# Antibody Fv designs against parafibromin

Target, parafibromin from Neoptera (possibly a single domain): SFLLYFLGLKNAPLNKRVISQNIHKRTSRTPIIIIPAATTSLITMINVKDILQDLKFVSNEEKKKEGFTRDNEVLIQRKKSNMTVPYRVIDNPQKLTQQDWSRVVAVFVMGPAWQFKGWPWDGNPVEIFSKICAFHLRFNEMKLDNNVGKWSVTLLNLSQTKRHLDRAVLMTFWETLDKYMLKNKPDLRF

Starting Fv, numbered sequentially along each chain: VH: QVHLEESGGGLVKPGGSLRLSCVASGFDFDDYAMSWIRQAPGKGLEWLSYISDGDTTISNADSMKGRFTISRDNARSSLYLQVHSLRVEDTAVYYCARLLGDTPIYEDQRDHWGQGTLVTVSS VL: QSALTQPPSASGTPGQRVTISCSGSSSLNDYFAVHWYQQLPGTAPKLLIYSSDERASGVPDRFSGSRSGTSASLAISGLRSEDEADYYCAAPYLNQYGIVFGTGTKVTVL

Structure prediction before any mutation:
Amino acid sequence: SFLLYFLGLKNAPLNKRVISQNIHKRTSRTPIIIIPAATTSLITMINVKDILQDLKFVSNEEKKKEGFTRDNEVLIQRKKSNMTVPYRVIDNPQKLTQQDWSRVVAVFVMGPAWQFKGWPWDGNPVEIFSKICAFHLRFNEMKLDNNVGKWSVTLLNLSQTKRHLDRAVLMTFWETLDKYMLKNKPDLRF
Amino acid sequence: QVHLEESGGGLVKPGGSLRLSCVASGFDFDDYAMSWIRQAPGKGLEWLSYISDGDTTISNADSMKGRFTISRDNARSSLYLQVHSLRVEDTAVYYCARLLGDTPIYEDQRDHWGQGTLVTVSS
Amino acid sequence: QSALTQPPSASGTPGQRVTISCSGSSSLNDYFAVHWYQQLPGTAPKLLIYSSDERASGVPDRFSGSRSGTSASLAISGLRSEDEADYYCAAPYLNQYGIVFGTGTKVTVL
């Protein structure tokens, strides 16, 4: 359907409603970010907008106290100079198609292998992190998971005693992701 | 379904040692972290030790330093706790568990605990 | 290692509402959720509430959890005789691999 649109076949005797729907679905260039779906994660569907969009760490418990609840999908609106770029955040990748996985640009990891069960590349962390930009959010005061310490992931190290530095730490996420996407994802909107 | 079965408890004298075992079934044991928790008679729950999938990360309660060693054998789907230099106050039911924090929240929302194995430390 | 403080006992008559407090969560790690467990006599603990206010699979809606500041609370509405058990709160602490359990509350149905 996307090919039909670009080749000027919009006047063909095809069902335009179907082509239009398929063009939007097939031409989606919205990057996908996967975060952990575990109760011990510092980044969740409740606080991911504060963390990645607003560059401010707000705990999941604090957000719940303020009345926020979990959504199945969050849209991050990233402001870049003269435009706003959306990023889709999910915590349950089980419904992703193979085509959707090509739009997964970032993953936040916790360490346990259950997180990668059913993922492409047989769930192999080494393979996954060679293809997708990987991050781990932590406070420096917490013990680093040994798997995470061995893997090719970018550590986003906050400090409970140096909270004035949070924004700079979280900006490293976007700086790292941008470099990855320029090199590896030229077809995606970012 | 997920099943955890502890064994290896029993009567032991102070200063003695035991090796507790937990056989797991109904899930891909290799992919999950595991914990040991104990409960002295008439007392509350006390977390003892944690071992990650692949046994690369181990965390122990401060009260257990140097006397308890957690390990796992993924080929046998088994979790172990080696307990040394036992004291009367180590008398407790010992549980193995796969706690929810090591399970995706979009799946079954429950912990999985064994039935426990009793360790009695007495002269 | 600090324990989470709970009252040692609580009681009510059938149909009443009983609440159990749990304190010390902020001093241990207020970035992590509080969980609640039920332990019937002679059995292993059963998860009731995770993530401070979410019911575990199969838990009736008369059990609810909440959190306010450094305290968490479990509420049992419509108390029934089968609710007579020990109840524990739990939270991860600084290294996120360890768990601190509360001191426990024995609930008696009068």

All structures and binding effects here are computed, and none has been tested experimentally.

## 1. H:D53T

H:Asp53, in CDR-H2, packs on Pro112 and Ala113 and hydrogen-bonds to the Ala113 backbone (H: and L: mark the binder's heavy and light chains; target residues have no prefix). Threonine is predicted to destabilize the complex greatly, so the start remains the running best. No reliable binding arrangement emerges. In this geometry, a shorter, branched side chain may be unable to keep the hydrogen bond.

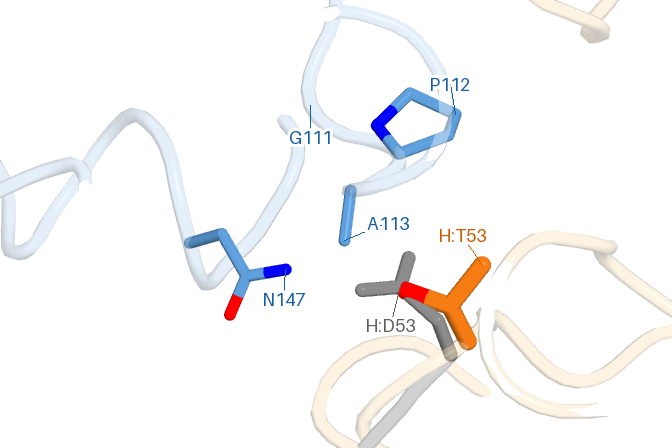
H:D53T overlaid on the earlier pose near Pro112 and Ala113, with the old side chain gray, the new one orange and target residues blue. These views use one predicted model apiece and draw its polar contacts as dashes; the description keeps to bonds found in a majority of the models.

## 2. H:D28R, H:D31L, H:I105G

In CDR-H1, H:Asp28 forms a salt bridge with Lys117, and H:Asp31 bonds backbone to backbone with Trp114. H:Ile105, in CDR-H3, packs on Ala37 and Ala38. The calculation disfavors this combination, and it is dropped. H:Arg28 finds no lasting partner, H:Leu31 rests on Lys117, and H:Gly105 keeps only the backbone bond to Ala37. Lost packing or lost negative charge near Lys117 could be responsible.

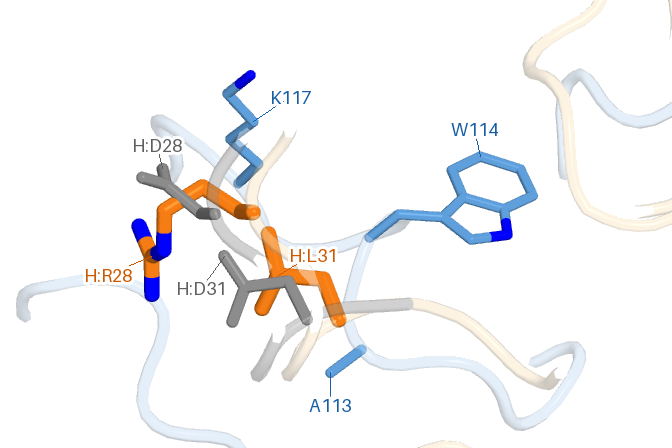
H:D31L and H:D28R near Ala113, Trp114 and Lys117.

## 3. H:D53F, H:E107D, L:F32L

H:Asp53 holds the Ala113 backbone, H:Glu107 in CDR-H3 grazes Gln94, and L:Phe32 in CDR-L1 packs on Leu42 and Met142. This design is expected to be a much weaker binder and is set aside. Its placement on the target is uncertain. Phenylalanine cannot supply the aspartate's hydrogen bond, and leucine offers less surface than a ring, but neither change is tested separately.

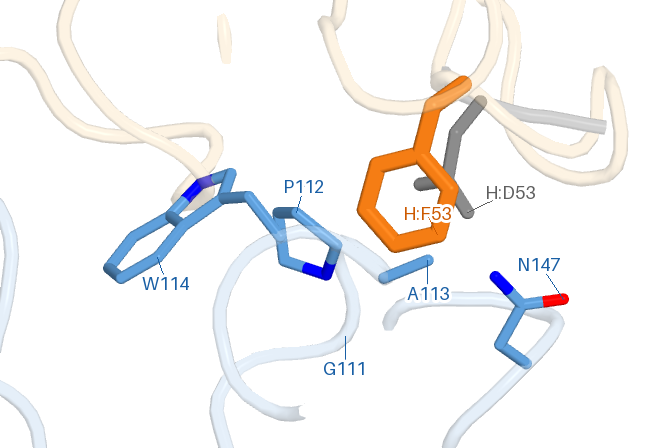
H:D53F overlaid on the earlier pose near Pro112, Ala113 and Trp114.

## 4. H:D31V, H:Y106F, L:S52K

H:Asp31 makes its backbone bond with Trp114, H:Tyr106 in CDR-H3 packs on Ala37, Asn92 and Gln94, and L:Ser52 in CDR-L2 hydrogen-bonds to Glu61. The calculation strongly disfavors the trio, leaving the start in place. With no dependable structure, the cause stays open. All three changes remove side-chain oxygens, and lysine may be too long for the serine's site despite complementing the charge of Glu61.

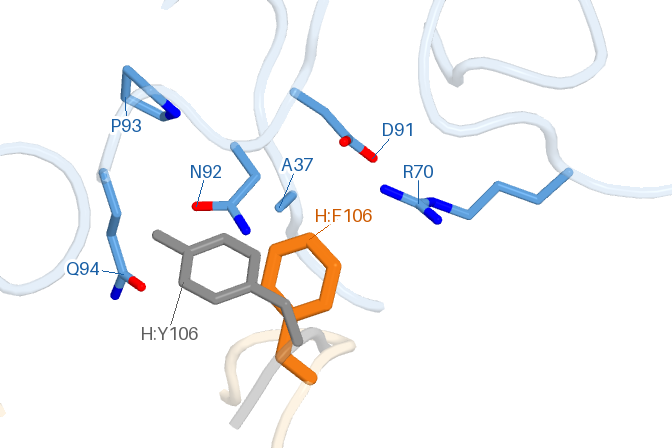
H:Y106F near Ala37, Asn92 and Gln94.

## 5. H:Y106T

This design changes only H:Tyr106, whose ring lies on Ala37, Asn92 and Gln94. Threonine is predicted to destabilize the complex and is not kept. It merely brushes Asn92, while H:Tyr32 leaves Trp114 and L:Tyr31 leaves Ser59. A small side chain probably cannot span these target loops, even with a hydroxyl.

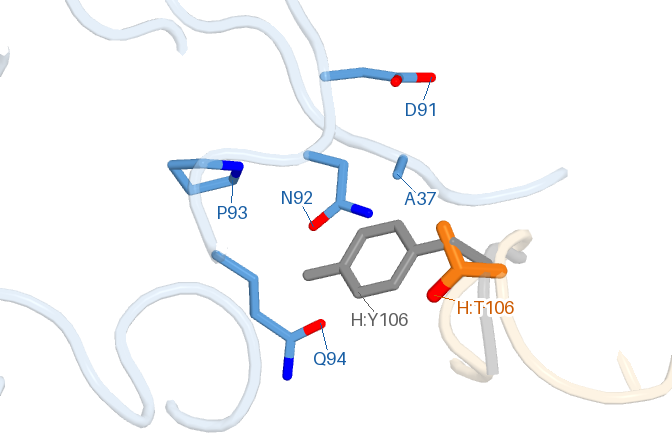
H:Y106T near Ala37, Asn92 and Gln94.

## 6. L:F32Y, L:D53V, L:P92V

L:Phe32 packs on Leu42 and Met142, L:Asp53 in CDR-L2 forms a salt bridge with Lys64, and L:Pro92 in CDR-L3 has no persistent contact. Together the changes are predicted to stabilize the complex, and this design becomes the running best.

The Fv shifts on the target. L:Tyr32 only grazes Glu61, L:Val53 packs on Lys64, and L:Val92 lightly touches Thr40. Elsewhere H:Ile105 gains Thr39 and L:Asp30 settles on Phe57 and Phe139, while L:Tyr31 gives up Phe57 and Ser59 and H:Tyr32 leaves Trp114. The benefit may lie in this reseating, which cannot be assigned to one change.

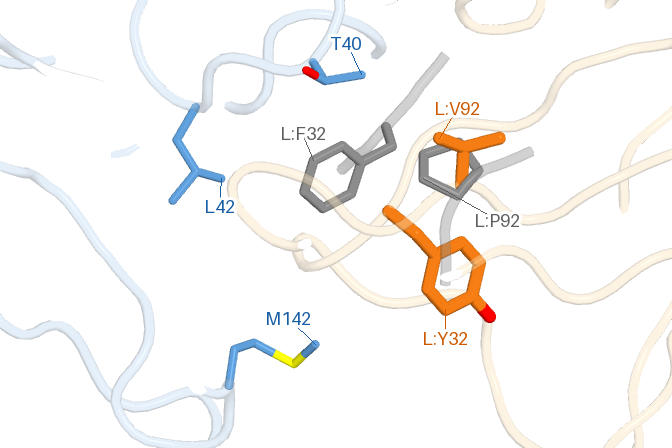
L:F32Y and L:P92V near Thr40, Leu42 and Met142.

## 7. H:G101N, L:A33Y, L:Q96N

H:Gly101 in CDR-H3 skims Ala38, Thr39, Thr40 and Trp114, and L:Ala33 in CDR-L1 skims Glu61. L:Gln96 in CDR-L3 packs on Met142 and Lys143 and bonds to the Lys143 backbone. A weaker binder is expected, so design 6 stays.

The H:Asn101 backbone bonds to Thr40, and L:Tyr33 packs on Thr40, Asn60 and Glu61, hydrogen-bonding to Asn60. However, the shorter L:Asn96 hardly reaches its partners, and the H:Ile105–Thr39, L:Asp30–Phe57 and L:Val34–Glu61 contacts disappear. The added bulk may displace neighbors that were already well placed.

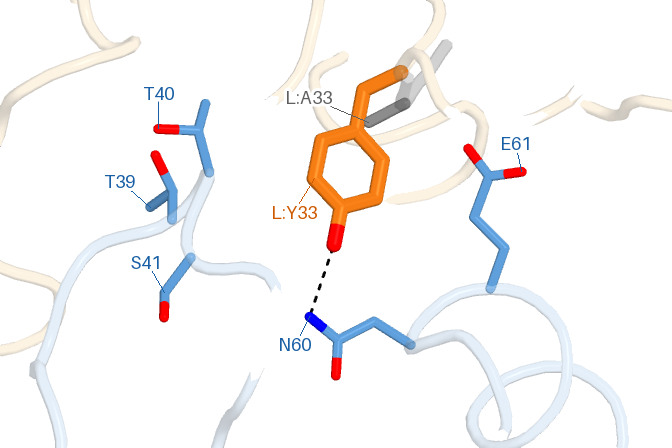
L:A33Y near Thr40, Asn60 and Glu61.

## 8. L:Y50V, L:N95R, L:Y97L

Framework residue L:Tyr50 packs on Thr39. In CDR-L3, L:Asn95 hydrogen-bonds to the backbones of Thr40, Leu42 and Leu137 and packs on Leu42 and His136, while L:Tyr97 rests on Pro112. The set is predicted to destabilize the complex severely and is discarded.

L:Val50 loses touch with the target, L:Arg95 moves to Met110, and L:Leu97 moves to Lys143. H:Leu100 also leaves Thr39, and L:Asp30 leaves both phenylalanines. Losing the compact asparagine's hydrogen-bond network is a plausible cause, though not an isolated one.

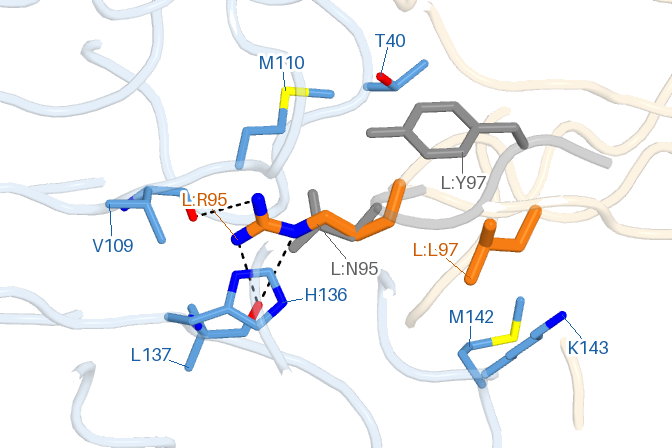
L:N95R and L:Y97L near Thr40, Met110, Leu137 and Lys143.

## 9. H:D53W, L:N29L, L:Y50N

In the running best, H:Asp53 only brushes Pro112, Ala113 and Trp114. L:Asn29 in CDR-L1 grazes Gln160, and L:Tyr50 packs on Thr39. Predicted stability is about unchanged, and design 6 is retained.

H:Trp53 bonds to the Gly111 backbone and packs on Gly111, Pro112, Ala113, Asn147 and Trp151. L:Leu29 still grazes Gln160, and L:Asn50 bonds to Lys64. H:Tyr32 regains Trp114, but the L:Ser52 packing on Glu61 and the L:Asn95 bond to Leu42 are lost, so gains and losses may cancel. Unlike phenylalanine, tryptophan can donate a hydrogen bond, although the shifted pose may also explain the tolerance at H:53.

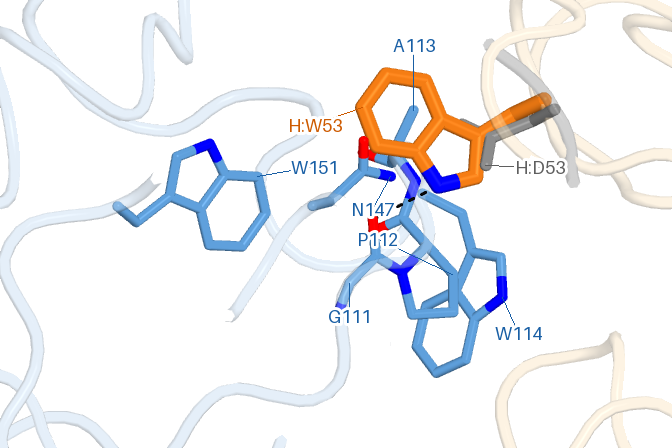
H:D53W near Gly111, Pro112, Ala113, Asn147 and Trp151.

## 10. L:D30R

L:Asp30, in CDR-L1, packs on Phe57 and Phe139 and forms a salt bridge with Arg163. The charge reversal is disfavored by the calculation and goes no further. L:Arg30 makes only glancing contact with Gln160, while L:Tyr31 loses Glu141 and L:Ser51 loses Lys64. The likely cost is the missing salt bridge, with no room for a long cation beside Arg163.

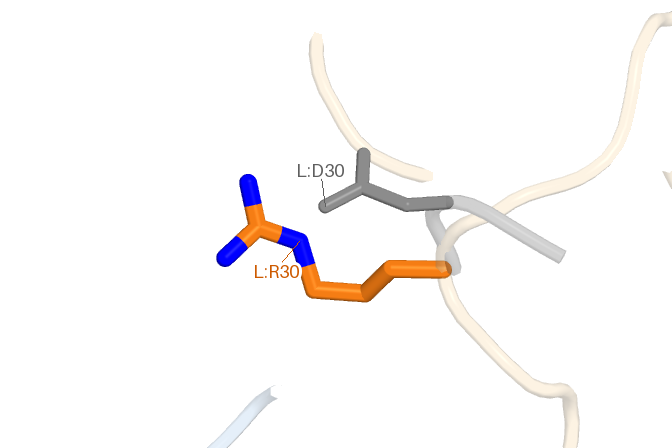
L:D30R with the old binder overlaid on the new pose, and no target residue close enough to draw.

## 11. L:Y31T

L:Tyr31, next along CDR-L1, packs on Phe139, Glu141, Met142 and Gln160. With threonine, the design is expected to be a stronger binder and becomes the running best.

L:Thr31 keeps all these partners except Glu141, which L:Leu28 takes over. H:Asp102 gains packing on Trp114, and the L:Ser52 backbone bonds to Glu61, while the L:Ser51 bond to Lys64 and the L:Gln96 packing on Lys143 lapse. The smaller side chain probably lets the loop settle while preserving its hydrophobic contacts.

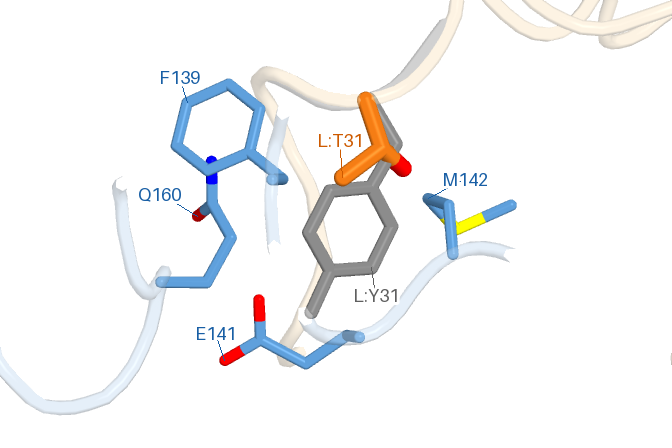
L:Y31T near Phe139, Glu141, Met142 and Gln160.

## 12. L:N29D

L:Asn29 makes light contact with Gln160. The calculation is essentially indifferent to aspartate here, so design 11 stands. L:Asp29 hydrogen-bonds to Gln160, and H:Asp102 loses its packing on Trp114. A bond at the rim may add little, since water can satisfy the same groups.

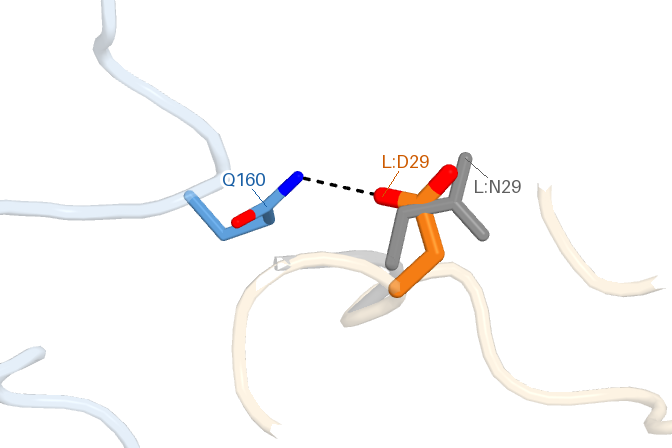
L:N29D beside Gln160.

## 13. H:D28I

H:Asp28 still forms its salt bridge with Lys117. Isoleucine leaves predicted stability about the same and is not adopted. H:Ile28 makes no sustained contact, and H:Asp102 again leaves Trp114. The salt bridge thus appears dispensable, which suggests that its loss alone does not explain design 2.

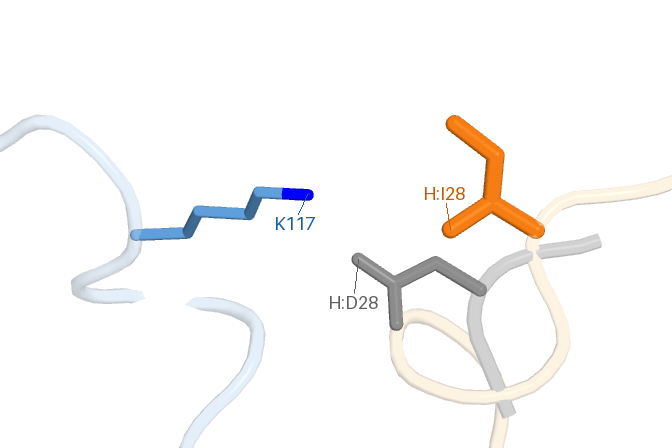
H:D28I near Lys117.

## 14. H:D28Y, H:T103A, L:N29P

H:Asp28 pairs with Lys117, H:Thr103 in CDR-H3 grazes Ala37, and L:Asn29 grazes Gln160. The calculation favors the combination, making it the running best.

H:Tyr28 has no regular partner, H:Ala103 brushes Ala37 and Trp114, and L:Pro29 packs on Gln160. L:Ser51 recovers its bond to Lys64, while H:Asp102 leaves Trp114 and L:Asn95 leaves Leu42. Proline may stiffen CDR-L1 in a useful shape, but the contacts do not clearly explain the gain or single out a change.

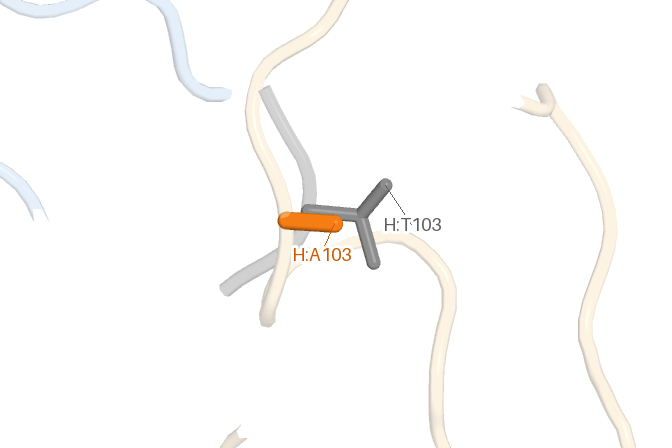
H:T103A, with no target residue close enough to draw.

## 15. L:D30L

L:Asp30 now packs on Phe57, Phe139 and Gln160, bonds to Gln160 through backbone and side chain, and pairs with Arg163. Leucine is predicted to destabilize the complex greatly, and design 14 stays. No trustworthy pose is found. Leucine is similar in shape and could suit the phenylalanines, so this result, like design 10, points to a need for the carboxylate.

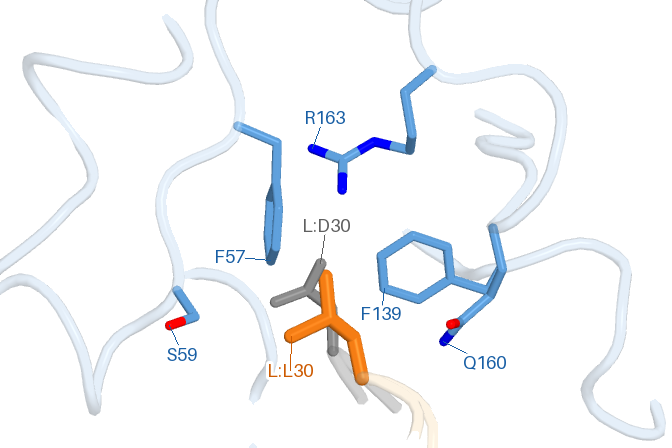
L:D30L near Phe57, Phe139, Gln160 and Arg163.

## The overall best design

Design 14 is the best overall, carrying H:D28Y, H:T103A, L:N29P, L:Y31T, L:F32Y, L:D53V and L:P92V. Its interface is modeled with confidence, and it is expected to be a much stronger binder than the start.

Final sequence: VH: QVHLEESGGGLVKPGGSLRLSCVASGFYFDDYAMSWIRQAPGKGLEWLSYISDGDTTISNADSMKGRFTISRDNARSSLYLQVHSLRVEDTAVYYCARLLGDAPIYEDQRDHWGQGTLVTVSS VL: QSALTQPPSASGTPGQRVTISCSGSSSLPDTYAVHWYQQLPGTAPKLLIYSSVERASGVPDRFSGSRSGTSASLAISGLRSEDEADYYCAAVYLNQYGIVFGTGTKVTVL

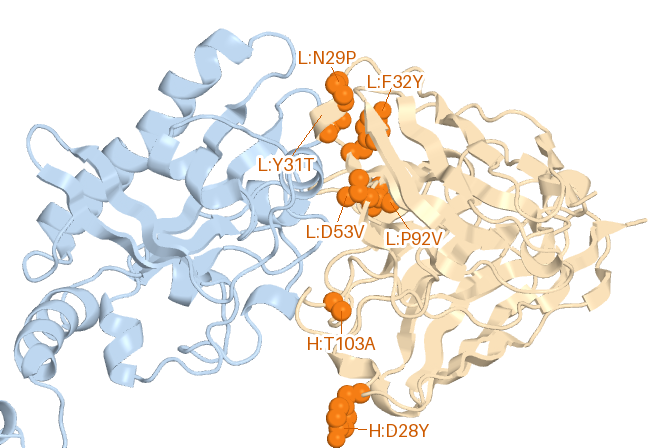
The final complex, with the target pale blue, the binder pale orange and side chains that differ from the start as orange spheres.

## What this target wants from a binder

The predictions favor a light-chain anchor built on aspartate at L:30, which pairs with Arg163, bonds to Gln160 and lies against Phe57 and Phe139. Beside it, they prefer threonine to tyrosine at L:31 for covering Phe139 and Met142, and accept proline at L:29.

Other light-chain preferences are less certain because they come from combined changes. The favored designs keep L:Asn95 and L:Gln96 for bonding to the target backbone at Thr40, Leu137 and Lys143. Small polar side chains at L:51 and L:52 meet the helix bearing Glu61 and Lys64, with L:Val53 packing alongside.

On the heavy chain, the predictions favor a large ring at H:106, as tyrosine provides against Ala37 and Asn92, next to hydrophobic H:Ile105. At H:53, aspartate bonds to the backbone around Ala113 and Trp114, and tryptophan is tolerated in one later combination. H:28 needs no charge.

The calculations argue against leucine or arginine at L:30, threonine at H:106 and, at least in the starting pose, threonine at H:53. They also give little reward for new contacts that come at the expense of established ones.